# Reshaping a minibinder against a putative quinol monooxygenase

The target is a putative quinol monooxygenase from Altererythrobacter, and the sequence used may be just one domain of it.

Target sequence: MIIVMGYIGLPAAEQDKAMEAISALVSATRQEVGCISYSFARDLLDPDIVRISEEWASEDALKAHGQQPHMAEFGKVAATLGITARALNRYVAGDGVPI

The binding site centers on a target helix running through Met71, Gly75, Lys76 and Ala79, the loop that follows, and a strand carrying Arg86. A 94-residue minibinder meets this surface mainly with its first and fourth helices.

Starting binder: GDPELDRLADLFVQILFNGPPDSEERRAVIRRAIRLLRERLRRVEESGGGADAAAEEARLARNLIAAYERLLETGEEAPAFAAARDFFRFVRSQ

Computed backbone of the complex, before any changes:
Amino acid sequence: MIIVMGYIGLPAAEQDKAMEAISALVSATRQEVGCISYSFARDLLDPDIVRISEEWASEDALKAHGQQPHMAEFGKVAATLGITARALNRYVAGDGVPI
Amino acid sequence: GDPELDRLADLFVQILFNGPPDSEERRAVIRRAIRLLRERLRRVEESGGGADAAAEEARLARNLIAAYERLLETGEEAPAFAAARDFFRFVRSQ
Repeated sequence: MIIVMGYIGLPAAEQDKAMEAISALVSATRQEVGCISYSFARDLLDPDIVRISEEWASEDALKAHGQQPHMAEFGKVAATLGITARALNRYVAGDGVPI
Repeated sequence: GDPELDRLADLFVQILFNGPPDSEERRAVIRRAIRLLRERLRRVEESGGGADAAAEEARLARNLIAAYERLLETGEEAPAFAAARDFFRFVRSQ
């Protein structure tokens, strides 16, 4: 399993502009083969941070995700946003254990 | 639309989500974006003559090329994000 997690810096006003595009991206991504989970979330304590969490069945699933039409459609909006930073990591993980 | 602009935006998203700045996969995507921007810059400069919009697009394209070159050289990402925002906002507003 592949976990992707971290955040992007995105001023709160830019988040409002991006909401429709983020919704379309997330909805389409959750239907991809090998997508276990996929979320963008506002950070409760820093309104200019959007947290990103993803779980993919394989490296191949994650790679195919990057080539999807809905990623390209998201790109049209994302390129105009005022993203200020990114900090995203990919992790190879085994099965999750409830805690 | 503008298929070339759409491709540049897609490459920007790939740069945003592909691995660390010095990975060969990410570097290849950045080089492709620079190449496409240089091709676009050439056409903008040849077609426009003295139009203010063409001059501004050319300036912003040069800034984005320089920011991507800095990203390749040093791994510094913030200039690329700022230059991309300014370039894409301008061109899509035209």

All structures here are models, and every effect on binding comes from a computed interface score rather than an experiment. Each design changes the binder and is compared with the template, the best design up to that point.

## Ala84→Met

Ala84→Met leaves predicted affinity essentially unchanged, so the template stays. In the binder's fourth helix, alanine only grazes target Ala79, whereas methionine rests against it. The position has room for a longer side chain, but the added nonpolar contact brings no evident benefit.

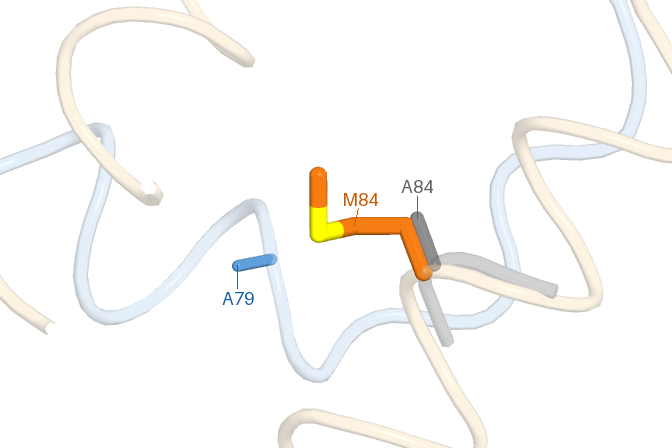
Ala84→Met beside target Ala79, with the old side chain gray, the new one orange and target residues blue. In every panel, a dashed line is a polar contact in that particular model; the text goes by what most predictions agree on, which may be fewer bonds.

## Val13→Gln

With Val13→Gln, predicted affinity rises. Valine, in the first helix, touches target Gly75. Glutamine keeps that contact, extends to Met71 and hydrogen-bonds to the backbone of Gly66. Its length and amide tip probably let it reach a polar partner unavailable to valine. This design becomes the template.

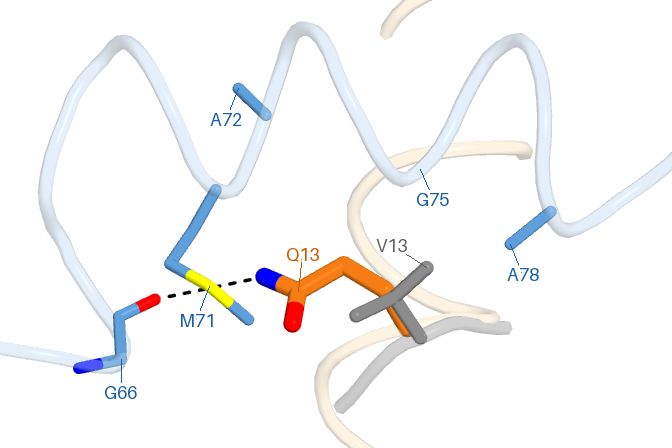
Val13→Gln with target Gly66, Met71, Ala72, Gly75 and Ala78.

## Glu77→Lys

Glu77→Lys ranks far worse and is dropped. The fourth-helix glutamate forms a salt bridge with target Arg86, and lysine puts a positive charge beside that arginine instead. Repulsion is the likely cause, and new polar contacts to target Lys63 and Gln67 elsewhere do not compensate.

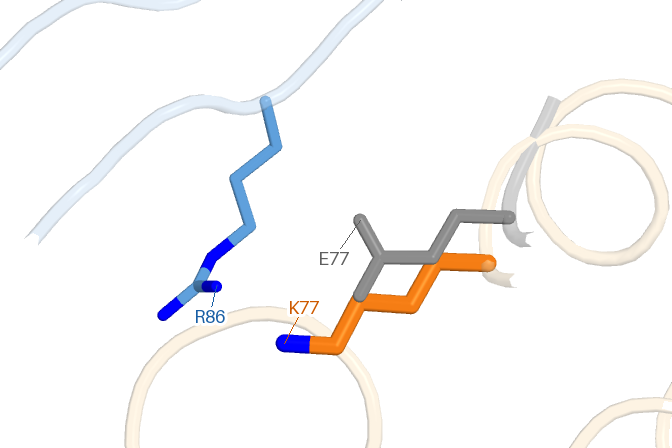
Glu77→Lys next to target Arg86.

## Asn18→Ser

Asn18→Ser ranks level with the template and is not kept. At the end of the first helix, asparagine brushes target Leu62 and Gly66, while serine brushes Gly66 and Met71. Neither engages firmly, which may explain the indifference.

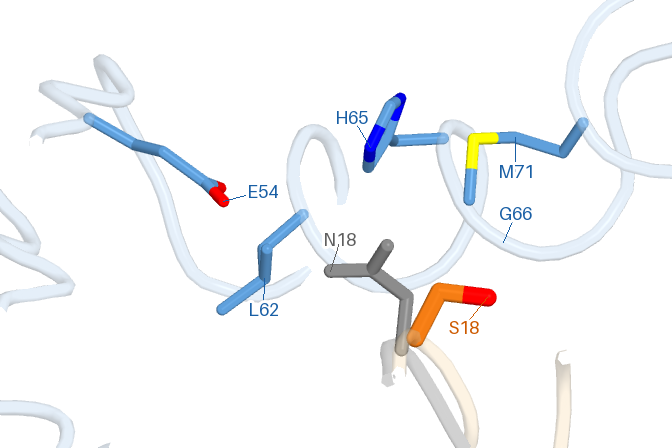
Asn18→Ser near target Glu54, Leu62, His65, Gly66 and Met71.

## Ala9→Val + Arg85→Glu + Arg89→Asn

Predicted affinity falls sharply with Ala9→Val + Arg85→Glu + Arg89→Asn, and the set is discarded. In the template, first-helix Ala9 lies against target Lys76. On the fourth helix, Arg85 contacts the target's Leu81–Gly82 loop and shares a backbone hydrogen bond with Ala79, while Arg89 pairs with target Glu14 and bonds to the Thr80 backbone.

The variant has no reliably modelled binding position, so its contacts cannot be read. Losing both arginines could matter, but no single change can be blamed.

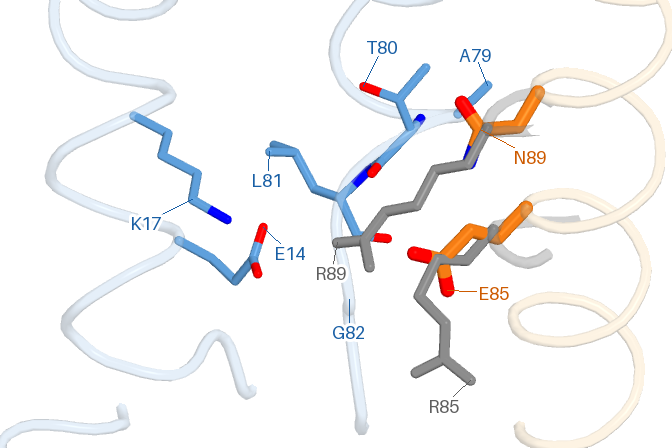
Arg85→Glu and Arg89→Asn with target Glu14, Lys17, Ala79, Thr80, Leu81 and Gly82.

## Phe81→Thr

Phe81→Thr is inferior by the score, and phenylalanine stays. The ring projects from the fourth helix across target Ile83, Ala85 and Arg86. Threonine touches only Ile83, although it adds a hydrogen bond to that residue's backbone. The bond apparently cannot replace the lost nonpolar coverage.

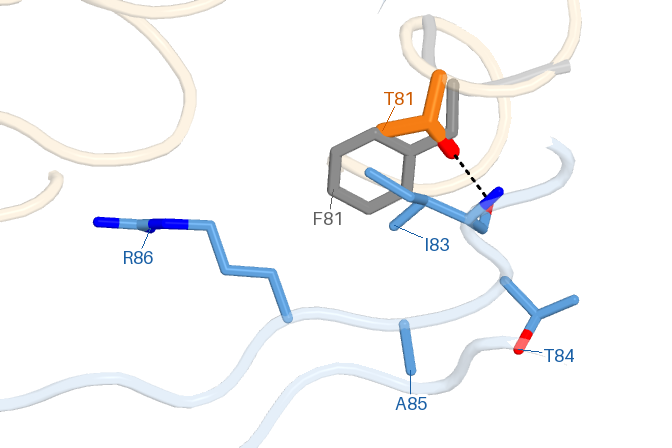
Phe81→Thr facing target Ile83, Thr84, Ala85 and Arg86.

## Phe81→Leu

Phe81→Leu makes no appreciable difference to predicted affinity, and the template is retained. Leucine gives up the contact with target Arg86 but still covers Ile83 and Ala85. Set beside threonine, this suggests that the position needs hydrophobic bulk, though not necessarily a ring.

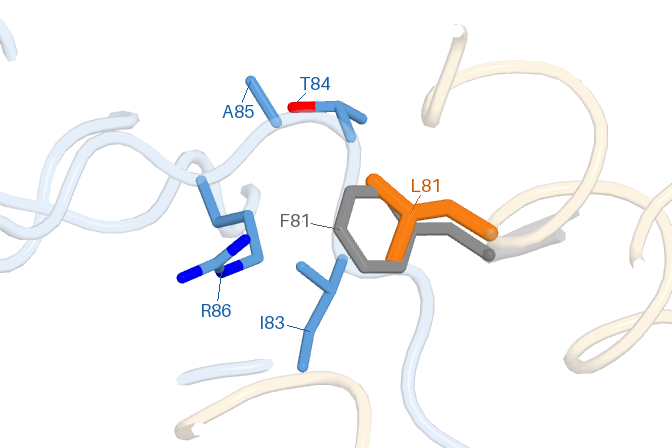
Phe81→Leu facing target Ile83, Thr84, Ala85 and Arg86.

## Asn18→His

The score is about the same for Asn18→His, which is not adopted. Where asparagine makes only glancing contacts, histidine hydrogen-bonds to target Glu54 and lies against His65 and Met71. The fuller contacts do not explain the flat result, a reminder that an added interaction need not be an advantage.

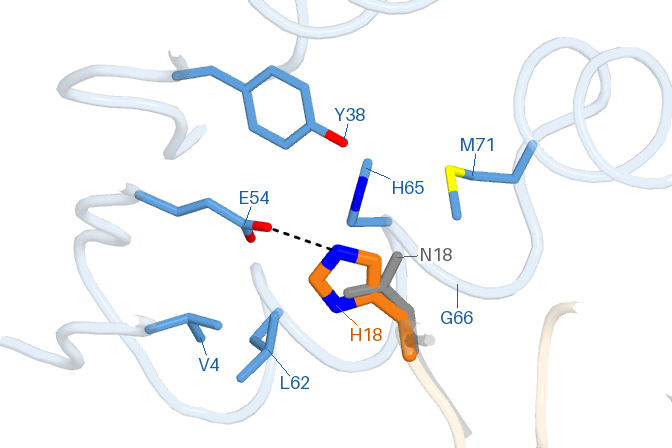
Asn18→His among target Val4, Tyr38, Glu54, Leu62, His65, Gly66 and Met71.

## Gln13→Glu

Gln13→Glu causes a large decrease in predicted affinity and is set aside. Glutamate still touches target Gly75 but loses Met71 and the hydrogen bond to Gly66. Although nearly identical to glutamine in shape, a charged glutamate cannot donate a hydrogen bond to a backbone carbonyl, a plausible reason for the drop. Binder contacts with target Ala72, Ala78 and Leu81 also disappear.

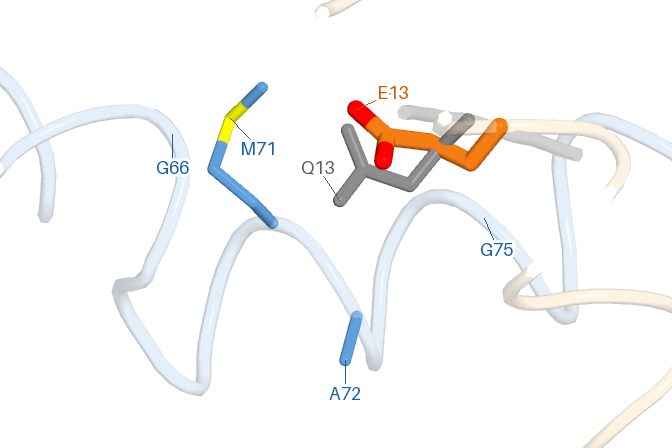
Gln13→Glu with target Gly66, Met71, Ala72 and Gly75.

## Arg85→Phe

The Arg85→Phe design is far inferior by the score, so arginine remains. Phenylalanine keeps the contacts with target Leu81 and Gly82 and adds Thr80, but the backbone hydrogen bond to Ala79 is gone. Because that bond involves no side chain, the rigid ring may be altering how the helix sits against the target.

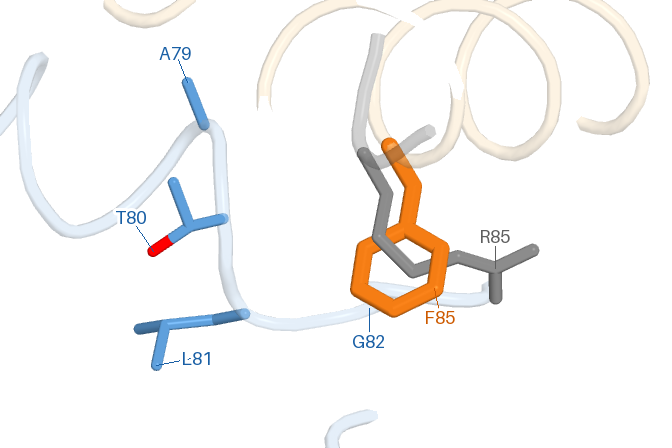
Arg85→Phe with target Ala79, Thr80, Leu81 and Gly82.

## Glu77→Gln

Predicted affinity holds steady with Glu77→Gln, and the template is unchanged. Glutamine loses the salt bridge and scarcely reaches target Arg86. The bridge therefore seems dispensable, and the earlier lysine penalty more likely reflects the added positive charge than the missing negative one.

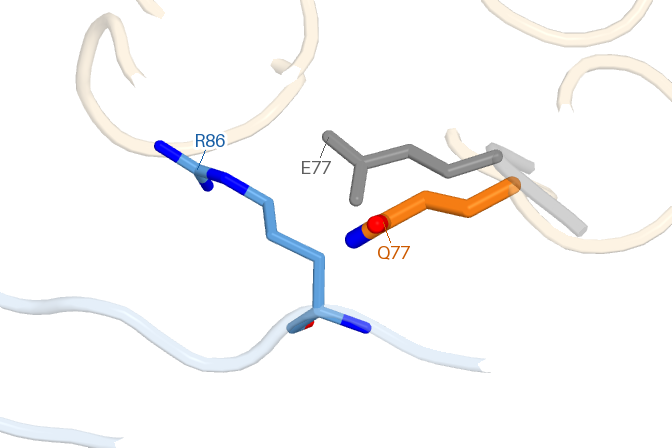
Glu77→Gln next to target Arg86.

## Phe88→Ile

Phe88→Ile ranks much worse and is not carried forward. Both side chains reach from the fourth helix to target Ala79, though binder Arg85 loses its contact with Gly82 in the variant. The contacts alone do not account for so large a fall. A flat ring may cover this surface better than a smaller, branched side chain.

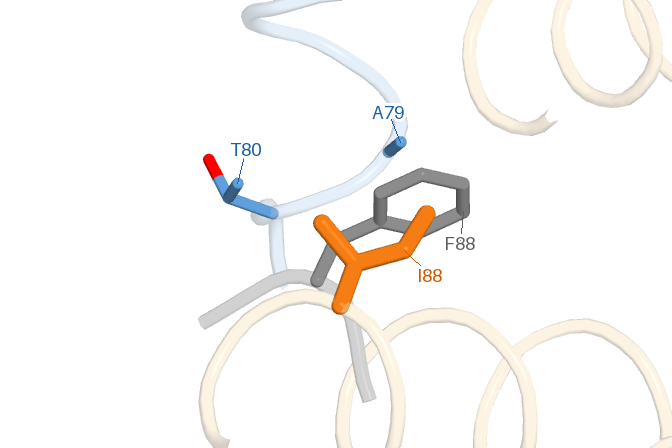
Phe88→Ile beside target Ala79 and Thr80.

## Gln13→Gly

With Gln13→Gly, predicted affinity falls steeply, so glutamine is kept. Glycine hardly touches target Gly75 and loses both Met71 and the Gly66 hydrogen bond. The salt bridge from binder Asp6 to target Lys76 goes too. Removing the side chain probably leaves a gap, and glycine's flexibility may also loosen the helix.

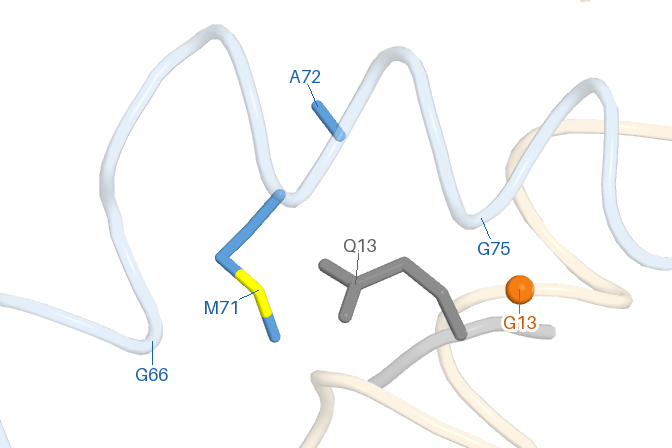
Gln13→Gly with target Gly66, Met71, Ala72 and Gly75.

## Asp6→Trp + Phe12→Ile + Glu77→Lys

Together, Asp6→Trp + Phe12→Ile + Glu77→Lys rank far worse, and none is retained. In the template's first helix, Asp6 pairs with target Lys76 and Phe12 covers Ala78 and Ala79, while binder Glu77 pairs with target Arg86. The variant cannot be placed on the target with confidence. Glu77→Lys was already very costly alone, so this result says little about the other two changes.

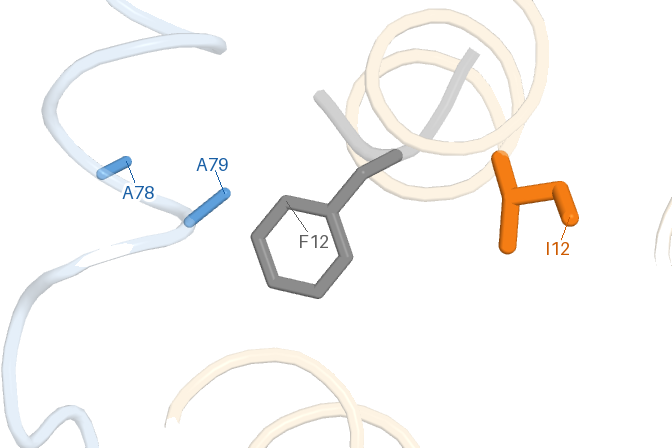
Phe12→Ile beside target Ala78 and Ala79.

## Ala84→Ser

Ala84→Ser increases predicted affinity and gives the new template. Alanine's faint contact with target Ala79 becomes a hydrogen bond to its backbone, and binder Phe88 gains a contact with Thr80. Since methionine's bulk made no difference here, the benefit probably comes from a small hydroxyl group placed within reach of the backbone.

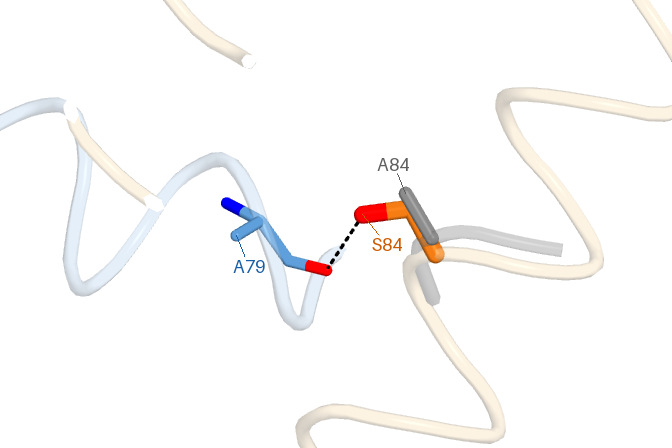
Ala84→Ser beside target Ala79.

## Arg85→Thr

Arg85→Thr ranks worse and is left behind. Arginine now lies along target Thr80, Leu81 and Gly82, whereas threonine reaches only Gly82. As with phenylalanine, the backbone hydrogen bond to Ala79 is lost. A long, flexible side chain seems best able to follow this loop while preserving the backbone pairing.

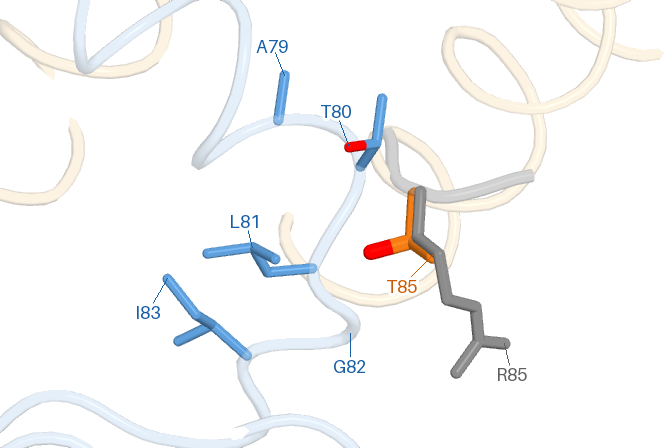
Arg85→Thr with target Ala79, Thr80, Leu81, Gly82 and Ile83.

## Leu16→Phe + Asn18→Ser + Arg92→His

The combination Leu16→Phe + Asn18→Ser + Arg92→His is superior by the score, and all three changes enter the template. In the first helix, Phe16 keeps leucine's contact and backbone hydrogen bond with target Arg86 but gives up Ile83. Ser18 lightly touches target His65, Gly66 and Met71, where asparagine had no steady partner. In the fourth helix, His92 loses arginine's bond to the target Lys76 backbone and only skims Lys76 and Thr80.

Meanwhile, the unchanged binder Phe17 trades target Phe40 and Leu88 for Ile8, Ala78 and Ile83. This hydrophobic repacking may underlie the gain. Asn18→Ser was neutral on an earlier template, but no individual change can be credited.

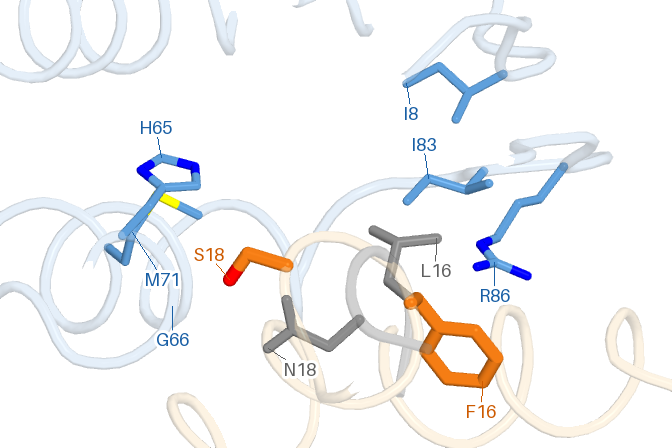
Leu16→Phe and Asn18→Ser with target Ile8, His65, Gly66, Met71, Ile83 and Arg86.

## Ala9→Leu

Predicted affinity decreases greatly with Ala9→Leu, and alanine is retained. Both residues touch target Lys76, but with leucine, binder Phe12 loses target Ala78 and binder Phe17 loses target Ile8 and Ile83. The larger side chain may wedge the first helix out of position, a cost that new fourth-helix contacts do not offset.

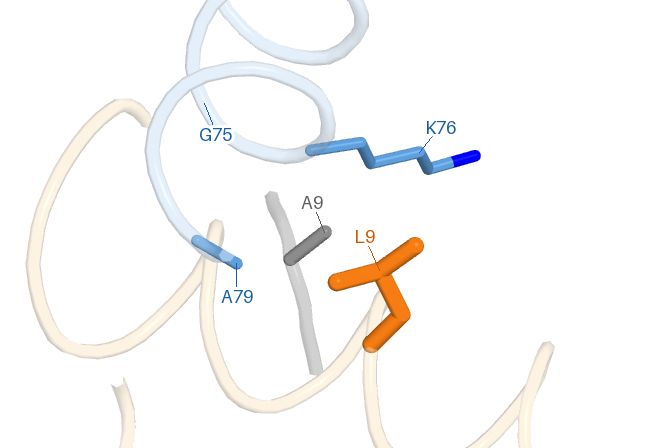
Ala9→Leu facing target Gly75, Lys76 and Ala79.

## Ser18→Asp

Ser18→Asp ranks alongside the template, which stays as it is. In place of serine's light contacts, aspartate meets and hydrogen-bonds to target His65, but it also brings a negative charge close to Glu54. These effects may cancel, or this position may simply contribute little, as the other single changes here suggest.

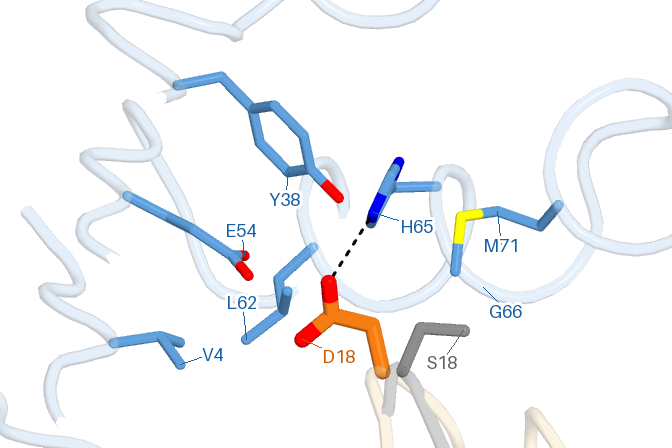
Ser18→Asp among target Val4, Tyr38, Glu54, Leu62, His65, Gly66 and Met71.

## The resulting binder

The best design carries Val13→Gln + Leu16→Phe + Asn18→Ser + Ala84→Ser + Arg92→His. It ranks far better than the starting binder, and its interface is predicted with confidence.

Final binder: GDPELDRLADLFQQIFFSGPPDSEERRAVIRRAIRLLRERLRRVEESGGGADAAAEEARLARNLIAAYERLLETGEEAPAFAASRDFFRFVHSQ

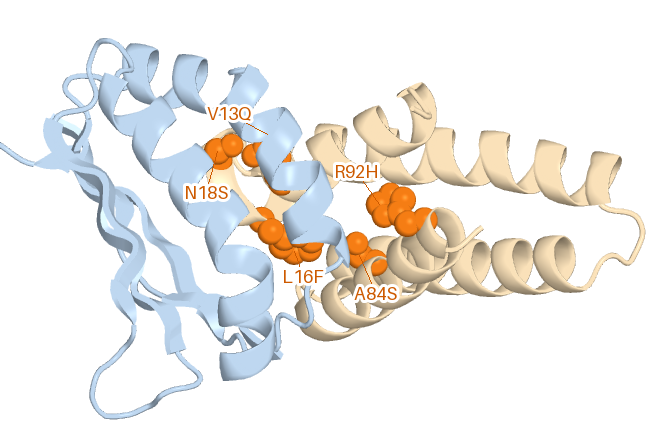
The whole final complex, with the target pale blue, the binder pale orange and side chains that differ from the start as orange spheres.

## What this target wants from a binder

The predictions favor polar side chains that reach the target's backbone: binder Gln13 for target Gly66, and binder Ser84 for target Ala79. They also favor hydrophobic coverage, with phenylalanine or leucine at binder position 81 and phenylalanine at 88. Arginine is preferred at binder position 85, along the target's loop.

Binder Phe12 and Phe17 cover further nonpolar surface, Phe16 meets target Arg86, and Asp6 and Arg89 form salt bridges with target Lys76 and Glu14, though none of these positions is tested alone. Binder position 18 tolerates varied polar residues, and 77 accepts glutamate or glutamine.

On the binder, the predictions argue against positive charge at 77, bulk at 9, glutamate or glycine at 13, threonine at 81, phenylalanine or threonine at 85, and isoleucine at 88.